Side-chain replacements in a nanobody against a periplasmic or secreted lipoprotein

The target is a periplasmic or secreted lipoprotein, possibly one domain of it: MPKLKVLSGVDLIKLFEDFGFSVISQKGSHIKILRLHQGERQVLVFPNHKEIDKGTLKAIYRQATKYIPESELKGQFYYE

The starting binder is a nanobody (VHH): QVQLVESGGGSVQAGGSLRLSCAASGNTDSLLRMGWFRQGPGKEREGVASILIKINRTYYTDSVKGRFTISQDNAKNTIYLQMNSLKPEDTAMYFCAGVDEGVVSPPLTIEANYWGRGTQVTVSS

Here is the predicted structure of the unmutated complex.
């Protein structure tokens, strides 16, 4: 199995901005990001932690594959 | 509602420095992002620098990287633009802008909820 990277909330902001997302809310410890893609509002939410728990990071990855082809996203989350 | 008041514009020689300030008042707790935009003679308004207030993440247009620095003083609800190594092409009216939480607005686009009146920066060669 490929090894999961260690990522922060700031890392995820930068990563998803490259896919057209923008931060739209910062409430408590959570960041909400959104993009308009082919007429659809696509939303992701994740904690703004310096190191995101691996279980949480895997859940974020799975939710993001609803919007971003896994072939484009896998290398951002996992070592090859 | 949020009101934005810019100050610090003026005339300088090329290579000089200026520091712009933008004080925000009103319902400032709603602000997600603030930033600086500029409009030069015969040009469209363009983004210069912006900052996500709560996480202090900064963004810059390529032409100002390394020369301009955006910063904030949260106690004063104020952002700054330190402009160094100024060039004649930096001549423009500089506007402060603010974006509320919940608004879809990429960091340097002109979509903003609040605008200041602008402050003129003129750089002579």
């Amino acid at each position: 199995m490929p090894k999961l990277k260690v990522l922060s909330g700031v890392d995820l902001i930068k990563l998803f901005e490259d896919f057209g997302f923008s931060v739209i809310s910062q409430k408590g410890s959570h960041i909400k990001i959104l993009r308009l893609h082919q007429g659809e509002r696509q939303v992701l939410v994740f904690p703004n932690h310096k190191e995101i728990d691996k279980g949480t990071l895997k859940a974020i990855y799975r939710q993001a594959t609803k919007y971003i082809p896994e072939s484009e996203l896998k290398g951002q989350f996992y070592y090859e | 509602q949020v009101q934005l008041v810019e100050s610090g514009g003026g005339s300088v020689q090329a290579g000089g420095s200026l520091r712009l300030s933008c004080a925000a008042s009103g319902n400032t707790d709603s602000l997600l992002r603030m930033g600086w935009f500029r409009q030069g003679p015969g040009k469209e308004r363009e983004g210069v620098a912006s900052i996500l207030i709560k996480i202090n993440r900064t963004y810059y247009t390529d032409s100002v990287k390394g020369r301009f620095t955006i910063s904030q003083d949260n106690a004063k609800n104020t952002i700054y633009l330190q402009m160094n190594s100024l060039k004649p092409e930096d001549t423009a009216m500089y506007f402060c802008a603010g974006v509320d939480e919940g608004v879809v607005s990429p960091p340097l686009t002109i979509e903003a909820n609040y605008w200041g009146r602008g402050t003129q920066v003129t750089v002579s060669s």

The site combines a helical patch of the target (V10, I13, K14, E17), strand residues (S22 to Q26, I31, L34 to L36) and the loop residue N48. Numbering runs sequentially along each chain and follows no antibody scheme. Nothing here has been assayed: all structures and effects on binding are a model's predictions.

At the start, the binder's CDR1 rests L32 on target V23 and I24. From CDR2, L52 meets target V23, I55 meets target I13 and Q26, and R57 and Y59 both engage target E17. In CDR3, E101 hydrogen-bonds to target S25, G102 pairs backbone to backbone with target I24, and V104 lies against target L34. Each mutant is made from, and compared with, the best design so far, the incumbent.

1. With R57E and V103Y applied, predicted binding is greatly reduced. Binder R57 forms a salt bridge with target E17, while binder V103 only grazes target I24. The mutant cannot be placed reliably, so there are no new contacts to read. A carboxylate facing E17 would plausibly be repelled, but the bulky tyrosine may share the blame.

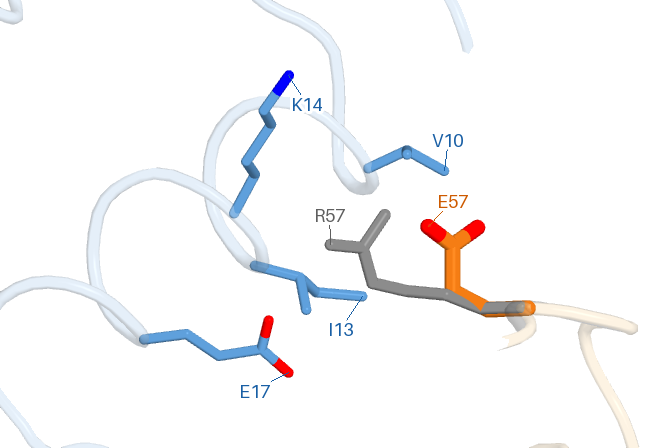
R57E overlaid on the incumbent's pose near target V10, I13, K14 and E17, with the old side chain gray, the new one orange and target residues blue. Throughout, dashed lines are the polar contacts of just the one model drawn; the description keeps to bonds found in a majority of the models.

2. Assuming the binder acquires K54R, the modelled complex is about as stable as before. Either long, basic side chain just brushes target Q26. The pose shifts, however: binder R33 gains a hydrogen bond to the target's I24 backbone, and binder I55 and R57 settle against target V23 and I13, respectively. In exchange, binder L32 leaves target V23 and I24, and binder G102 loses its backbone pairing. These changes seem to cancel, and the starting design stays.

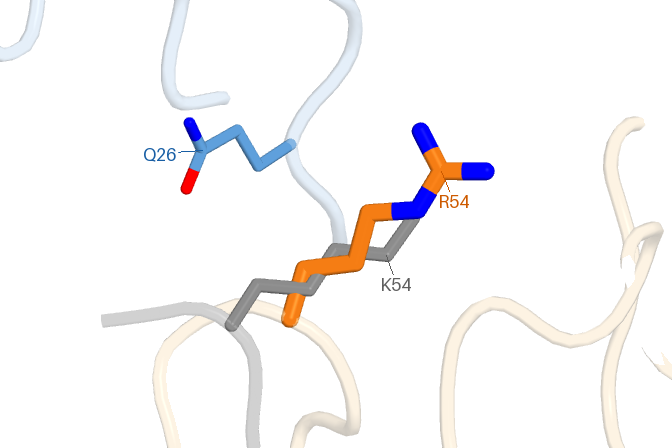
K54R beside target Q26.

3. Relative to the incumbent, R57S with E101R is predicted to bind worse. The serine keeps no stable contact, and the new arginine at 101 trades the hydrogen bond to target S25 for salt bridges with target E17 and D18. The nanobody sits differently, perhaps drawn round by the relocated positive charge. New salt bridges evidently need not mean a better interface, and neither replacement is kept.

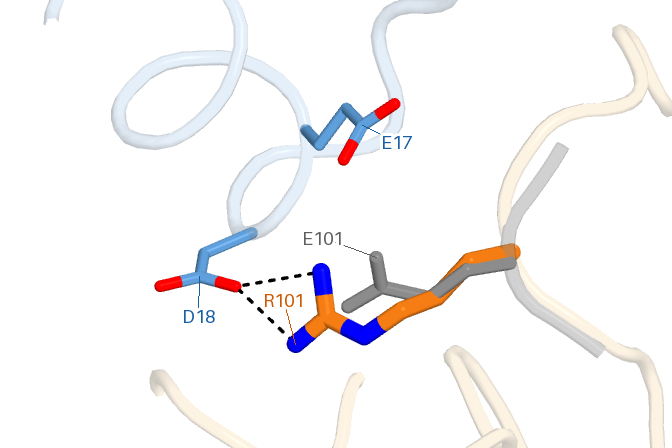
E101R with target E17 and D18, the old binder superposed on the new pose.

4. Once Y59E and P107T are introduced, binding is expected to fall far below the incumbent's. Binder Y59 both lies against target E17 and hydrogen-bonds to it, whereas binder P107 has no consistent partner. No convincing arrangement emerges for the mutant. Exchanging the ring for an acid beside E17 is the likelier cause, although the pair is not separated.

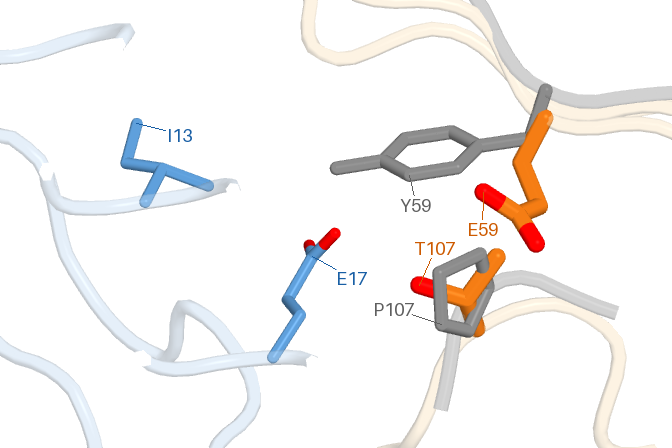
Y59E and P107T, with target I13 and E17.

5. Versus the incumbent, P106N with T109S binds better in the model. Proline 106 scarcely reaches target S22, but asparagine offers an amide that hydrogen-bonds to it. Binder position 109 makes no lasting contact either way. Elsewhere, binder L32 gains contact with target S25, binder R57 with target K14, and binder E101 bonds to the target's Q26 backbone. Removing a proline may let CDR3 seat more comfortably, though credit belongs to the pair. Both replacements are carried forward.

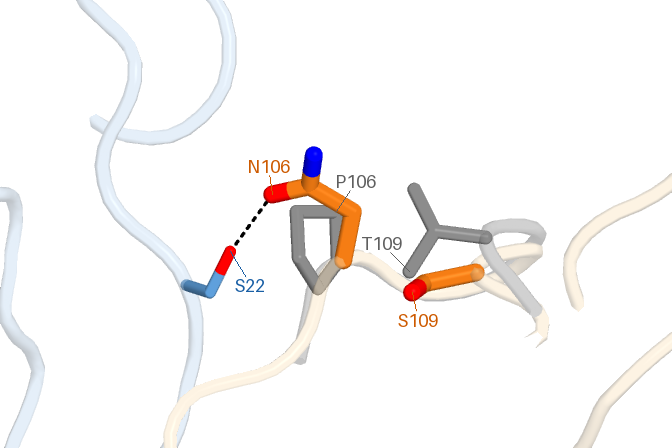
P106N and T109S, with target S22.

6. With Y59R in place, computed binding is reduced. Arginine makes a salt bridge with target E17 in place of tyrosine's hydrogen bond and packing. Meanwhile binder I55 loses its hold on target I13 and I31, both of which it touches in the incumbent, and binder E101 loses its bond to target S25. Complementary charge apparently does not make up for the fit of the phenol, so Y59 stays.

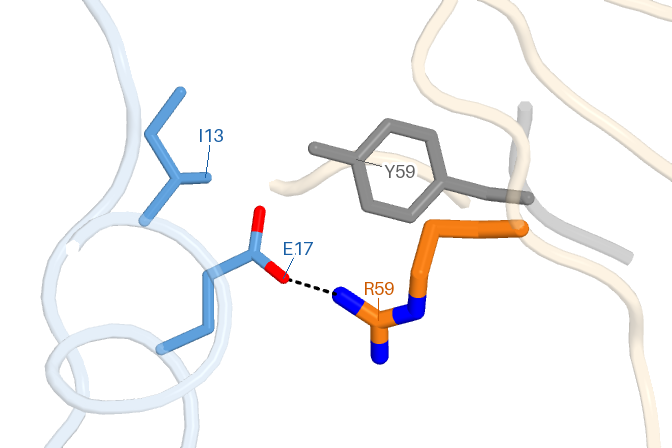
Y59R near target I13 and E17.

7. If the binder takes on L52Y, the complex is predicted to be less stable. Tyrosine lies on target V23 just as leucine does, gaining no new partner, while binder I55 comes away from target I13 and I31. The ring may be too bulky for a spot that an aliphatic side chain already covers. Leucine is retained.

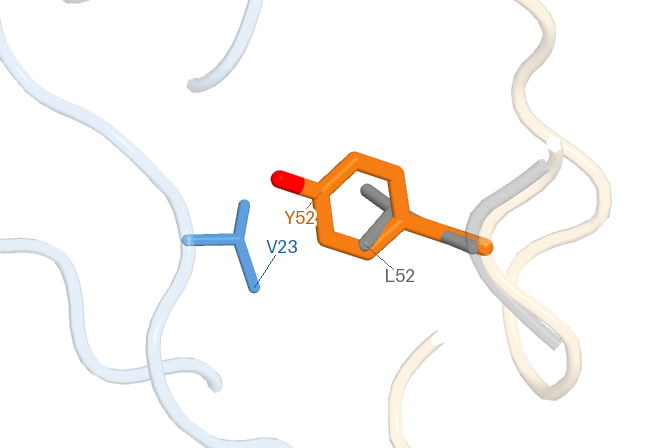
L52Y beside target V23.

8. Compared with the incumbent, K54H is expected to bind far worse. In the incumbent, binder K54 lies against target Q26; with histidine, the model finds no dependable pose. Since arginine is tolerated in mutant 2, the position may need a long, flexible, positive side chain, which the shorter and mostly neutral histidine is not. That one contact hardly explains so large a drop.

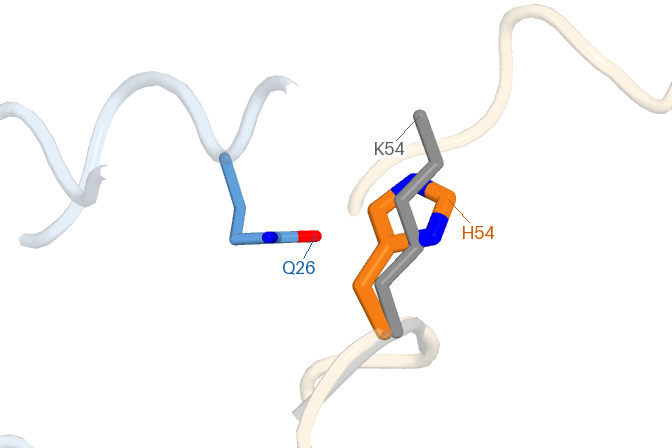
K54H overlaid on the incumbent's pose beside target Q26.

9. When V104F and I110T are made together, binding is expected to increase. Valine 104 reaches only target L34, whereas phenylalanine spreads across target S22, I24, L34 and L36. This largely hydrophobic strand surface suits a broad aromatic ring, and burying more of it probably accounts for the gain. Binder position 110 has no regular contact before or after, but an indirect contribution cannot be excluded. The double mutant becomes the incumbent.

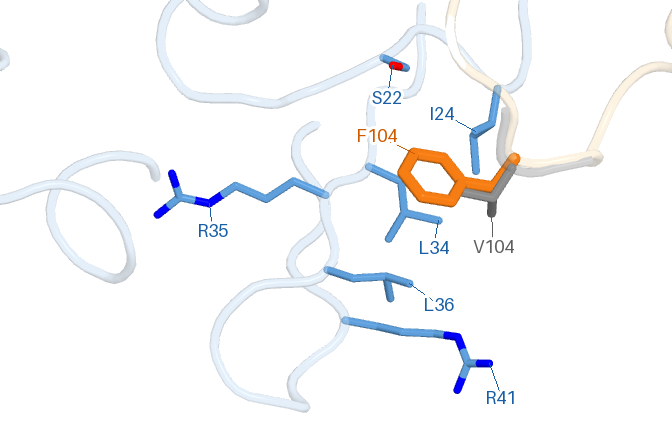
V104F among target S22, I24, L34, R35, L36 and R41.

10. Against the incumbent, E101D with P107E binds about equally well in the model. The shorter aspartate preserves the hydrogen bonds to target S25 and the Q26 backbone, and also touches target K27. Glutamate 107 turns a glancing contact with target S22 into a hydrogen bond, but brings its charge close to target E17. Benefit and repulsion may offset each other, and the pair is not adopted.

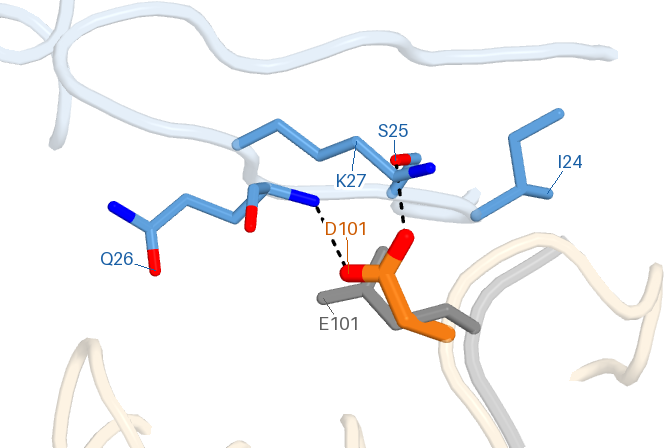
E101D with target I24, S25, Q26 and K27.

11. With R57E and E101M applied, predicted binding is sharply reduced. In the incumbent, binder R57 leans on target K14 and pairs with target E17, while binder E101 bonds to target S25 and Q26. The mutant has no trustworthy pose. An acid at 57 again accompanies a large loss, consistent with repulsion from E17, but methionine also cannot reproduce the carboxylate's hydrogen bonds.

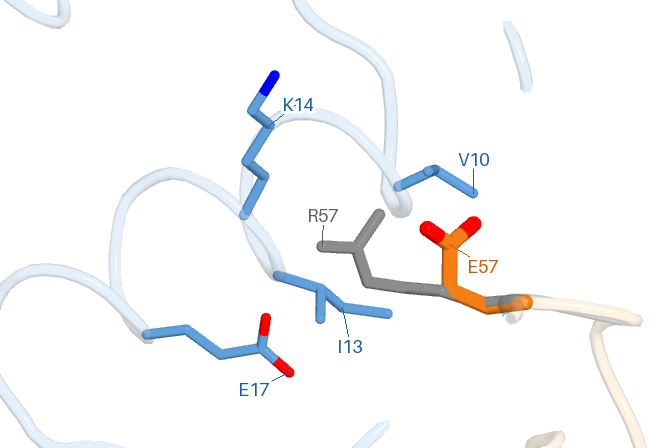
R57E overlaid on the incumbent's pose, with target V10, I13, K14 and E17.

12. Should the binder acquire R33D and P107I, the modelled complex is much less stable. Binder R33 only skims target V23, and binder P107 target S22, yet the mutant cannot be positioned with confidence. Such light contacts do not explain the result. The charge reversal or the loss of proline's rigidity might disturb the binding loops themselves.

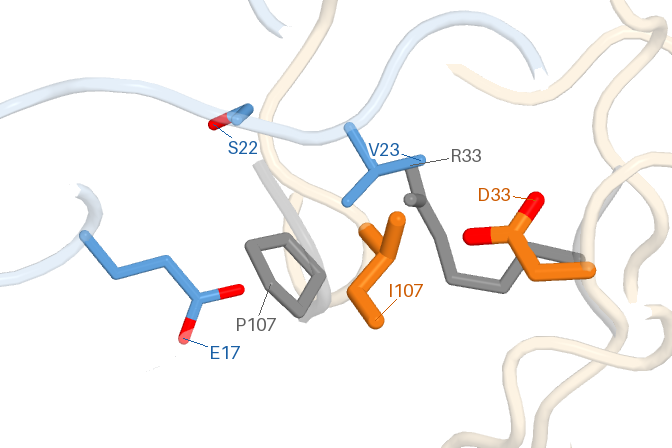
P107I and R33D overlaid on the incumbent's pose, with target E17, S22 and V23.

13. Relative to the incumbent, L52I with N106T is predicted to bind about the same. Isoleucine still covers target V23, while threonine gives up the hydrogen bond to target S22 and only brushes it. Binder I55 again loses target I13 and I31. So neither that bond nor those contacts appear indispensable, and the same I55 losses are unlikely to be the whole explanation for mutants 6 and 7. The incumbent stands.

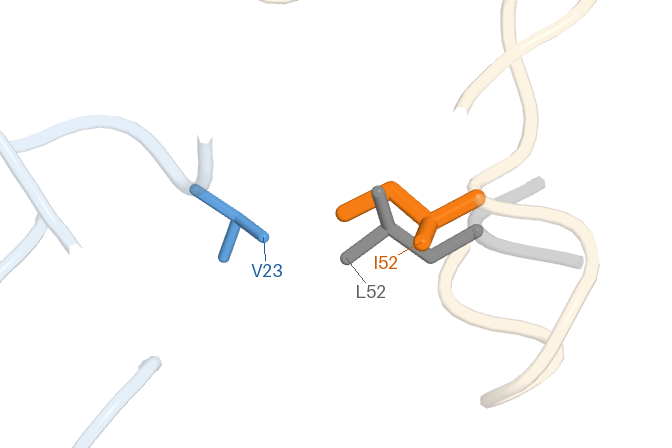
L52I beside target V23.

14. Once L32Y and I55L are introduced, binding is expected to drop steeply. Binder L32 lies along target V23, I24 and S25, and binder I55 fits against target I13, Q26 and I31. No reliable complex is found for the mutant. Both spots may be sensitive to shape, since tyrosine adds bulk and leucine moves a branch point, but either replacement could be responsible.

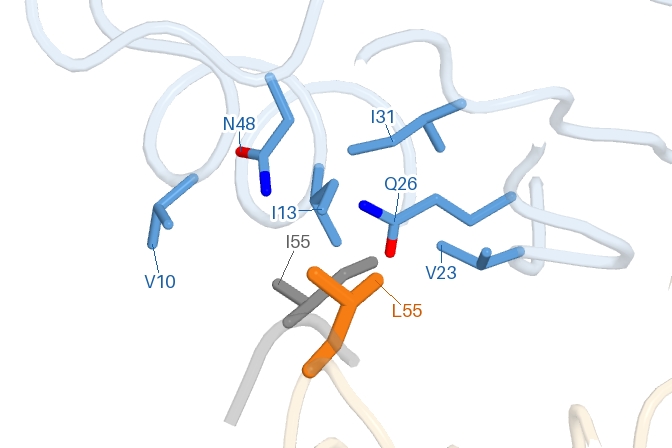
I55L among target V10, I13, V23, Q26, I31 and N48.

15. Versus the incumbent, Y59F with F104G is computed to bind far worse. Phenylalanine at 59 lacks the hydroxyl that bonds to target E17, and glycine at 104 removes the entire ring covering target S22, I24, L34 and L36. The mutant's placement is uncertain. Stripping the hydrophobic contact looks costly, though its share cannot be separated from the hydroxyl's.

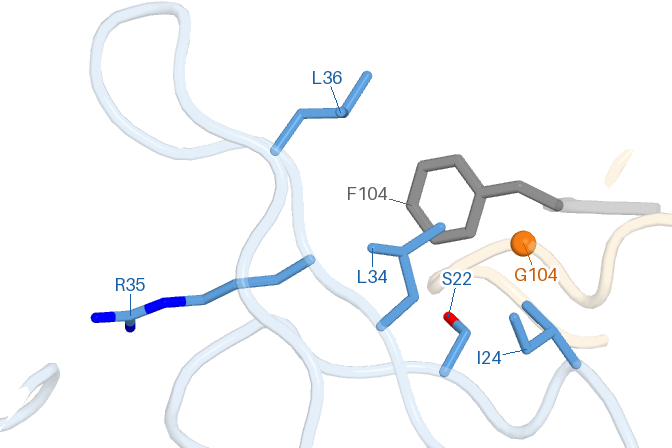
F104G overlaid on the incumbent's pose, with target S22, I24, L34, R35 and L36.

16. With R57L applied, predicted binding is enhanced. Arginine's contact with target K14 and its salt bridge to target E17 give way to leucine resting on target V10 and I13. This single replacement shows that the salt bridge is dispensable in the model. Covering the helix's hydrophobic face is plausibly worth more than an ion pair that competes with water, especially as binder Y59 still engages E17. R57L is kept.

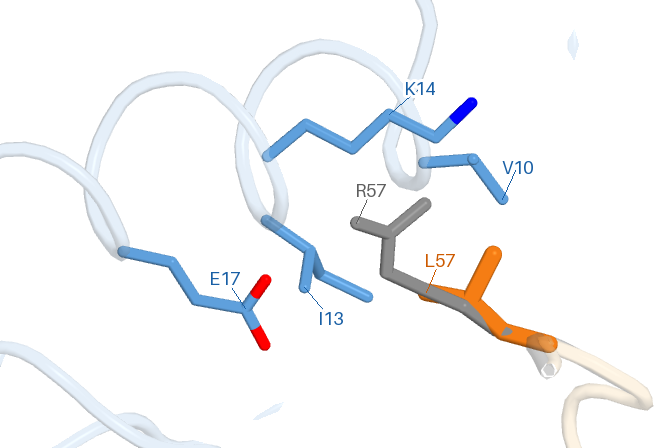
R57L with target V10, I13, K14 and E17.

The best design overall is mutant 16, which carries R57L, V104F, P106N, T109S and I110T. It is predicted to bind far better than the starting nanobody, with moderate confidence in the modelled interface.

Its sequence is: QVQLVESGGGSVQAGGSLRLSCAASGNTDSLLRMGWFRQGPGKEREGVASILIKINLTYYTDSVKGRFTISQDNAKNTIYLQMNSLKPEDTAMYFCAGVDEGVFSNPLSTEANYWGRGTQVTVSS

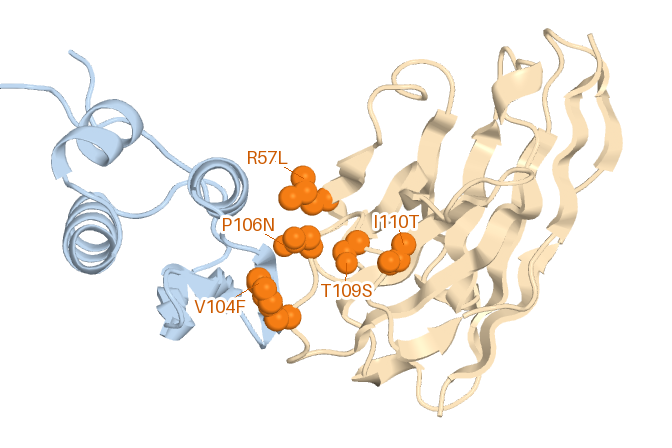
The final complex, with the target pale blue, the binder pale orange and side chains that differ from the start as orange spheres.

For this target, the predictions favor hydrophobic coverage of both helix and strands. On the binder, that means leucine at 57 against target V10 and I13, and phenylalanine at 104 across target S22, I24 and L34 to L36. Aliphatic side chains complete the packing: binder L32 along target V23 to S25, leucine or isoleucine at 52 on target V23, and binder I55 against target I13, Q26 and I31.

The favored polar contacts are binder Y59 to target E17, an acid at binder 101 to target S25 and the Q26 backbone, and binder G102 pairing with the target's I24 backbone. A long basic residue suits binder 54, beside target Q26. Binder N106 offers a hydrogen bond to target S22, though it seems replaceable.

The predictions argue against histidine at binder 54, tyrosine at 52 and arginine at 59. On the weaker evidence of paired replacements, they also disfavor acids at 33, 57 or 59, glycine at 104, and reshaping 32 and 55 together. Around target E17, they prefer a tyrosine hydrogen bond with hydrophobic packing nearby to any of the salt bridges tried.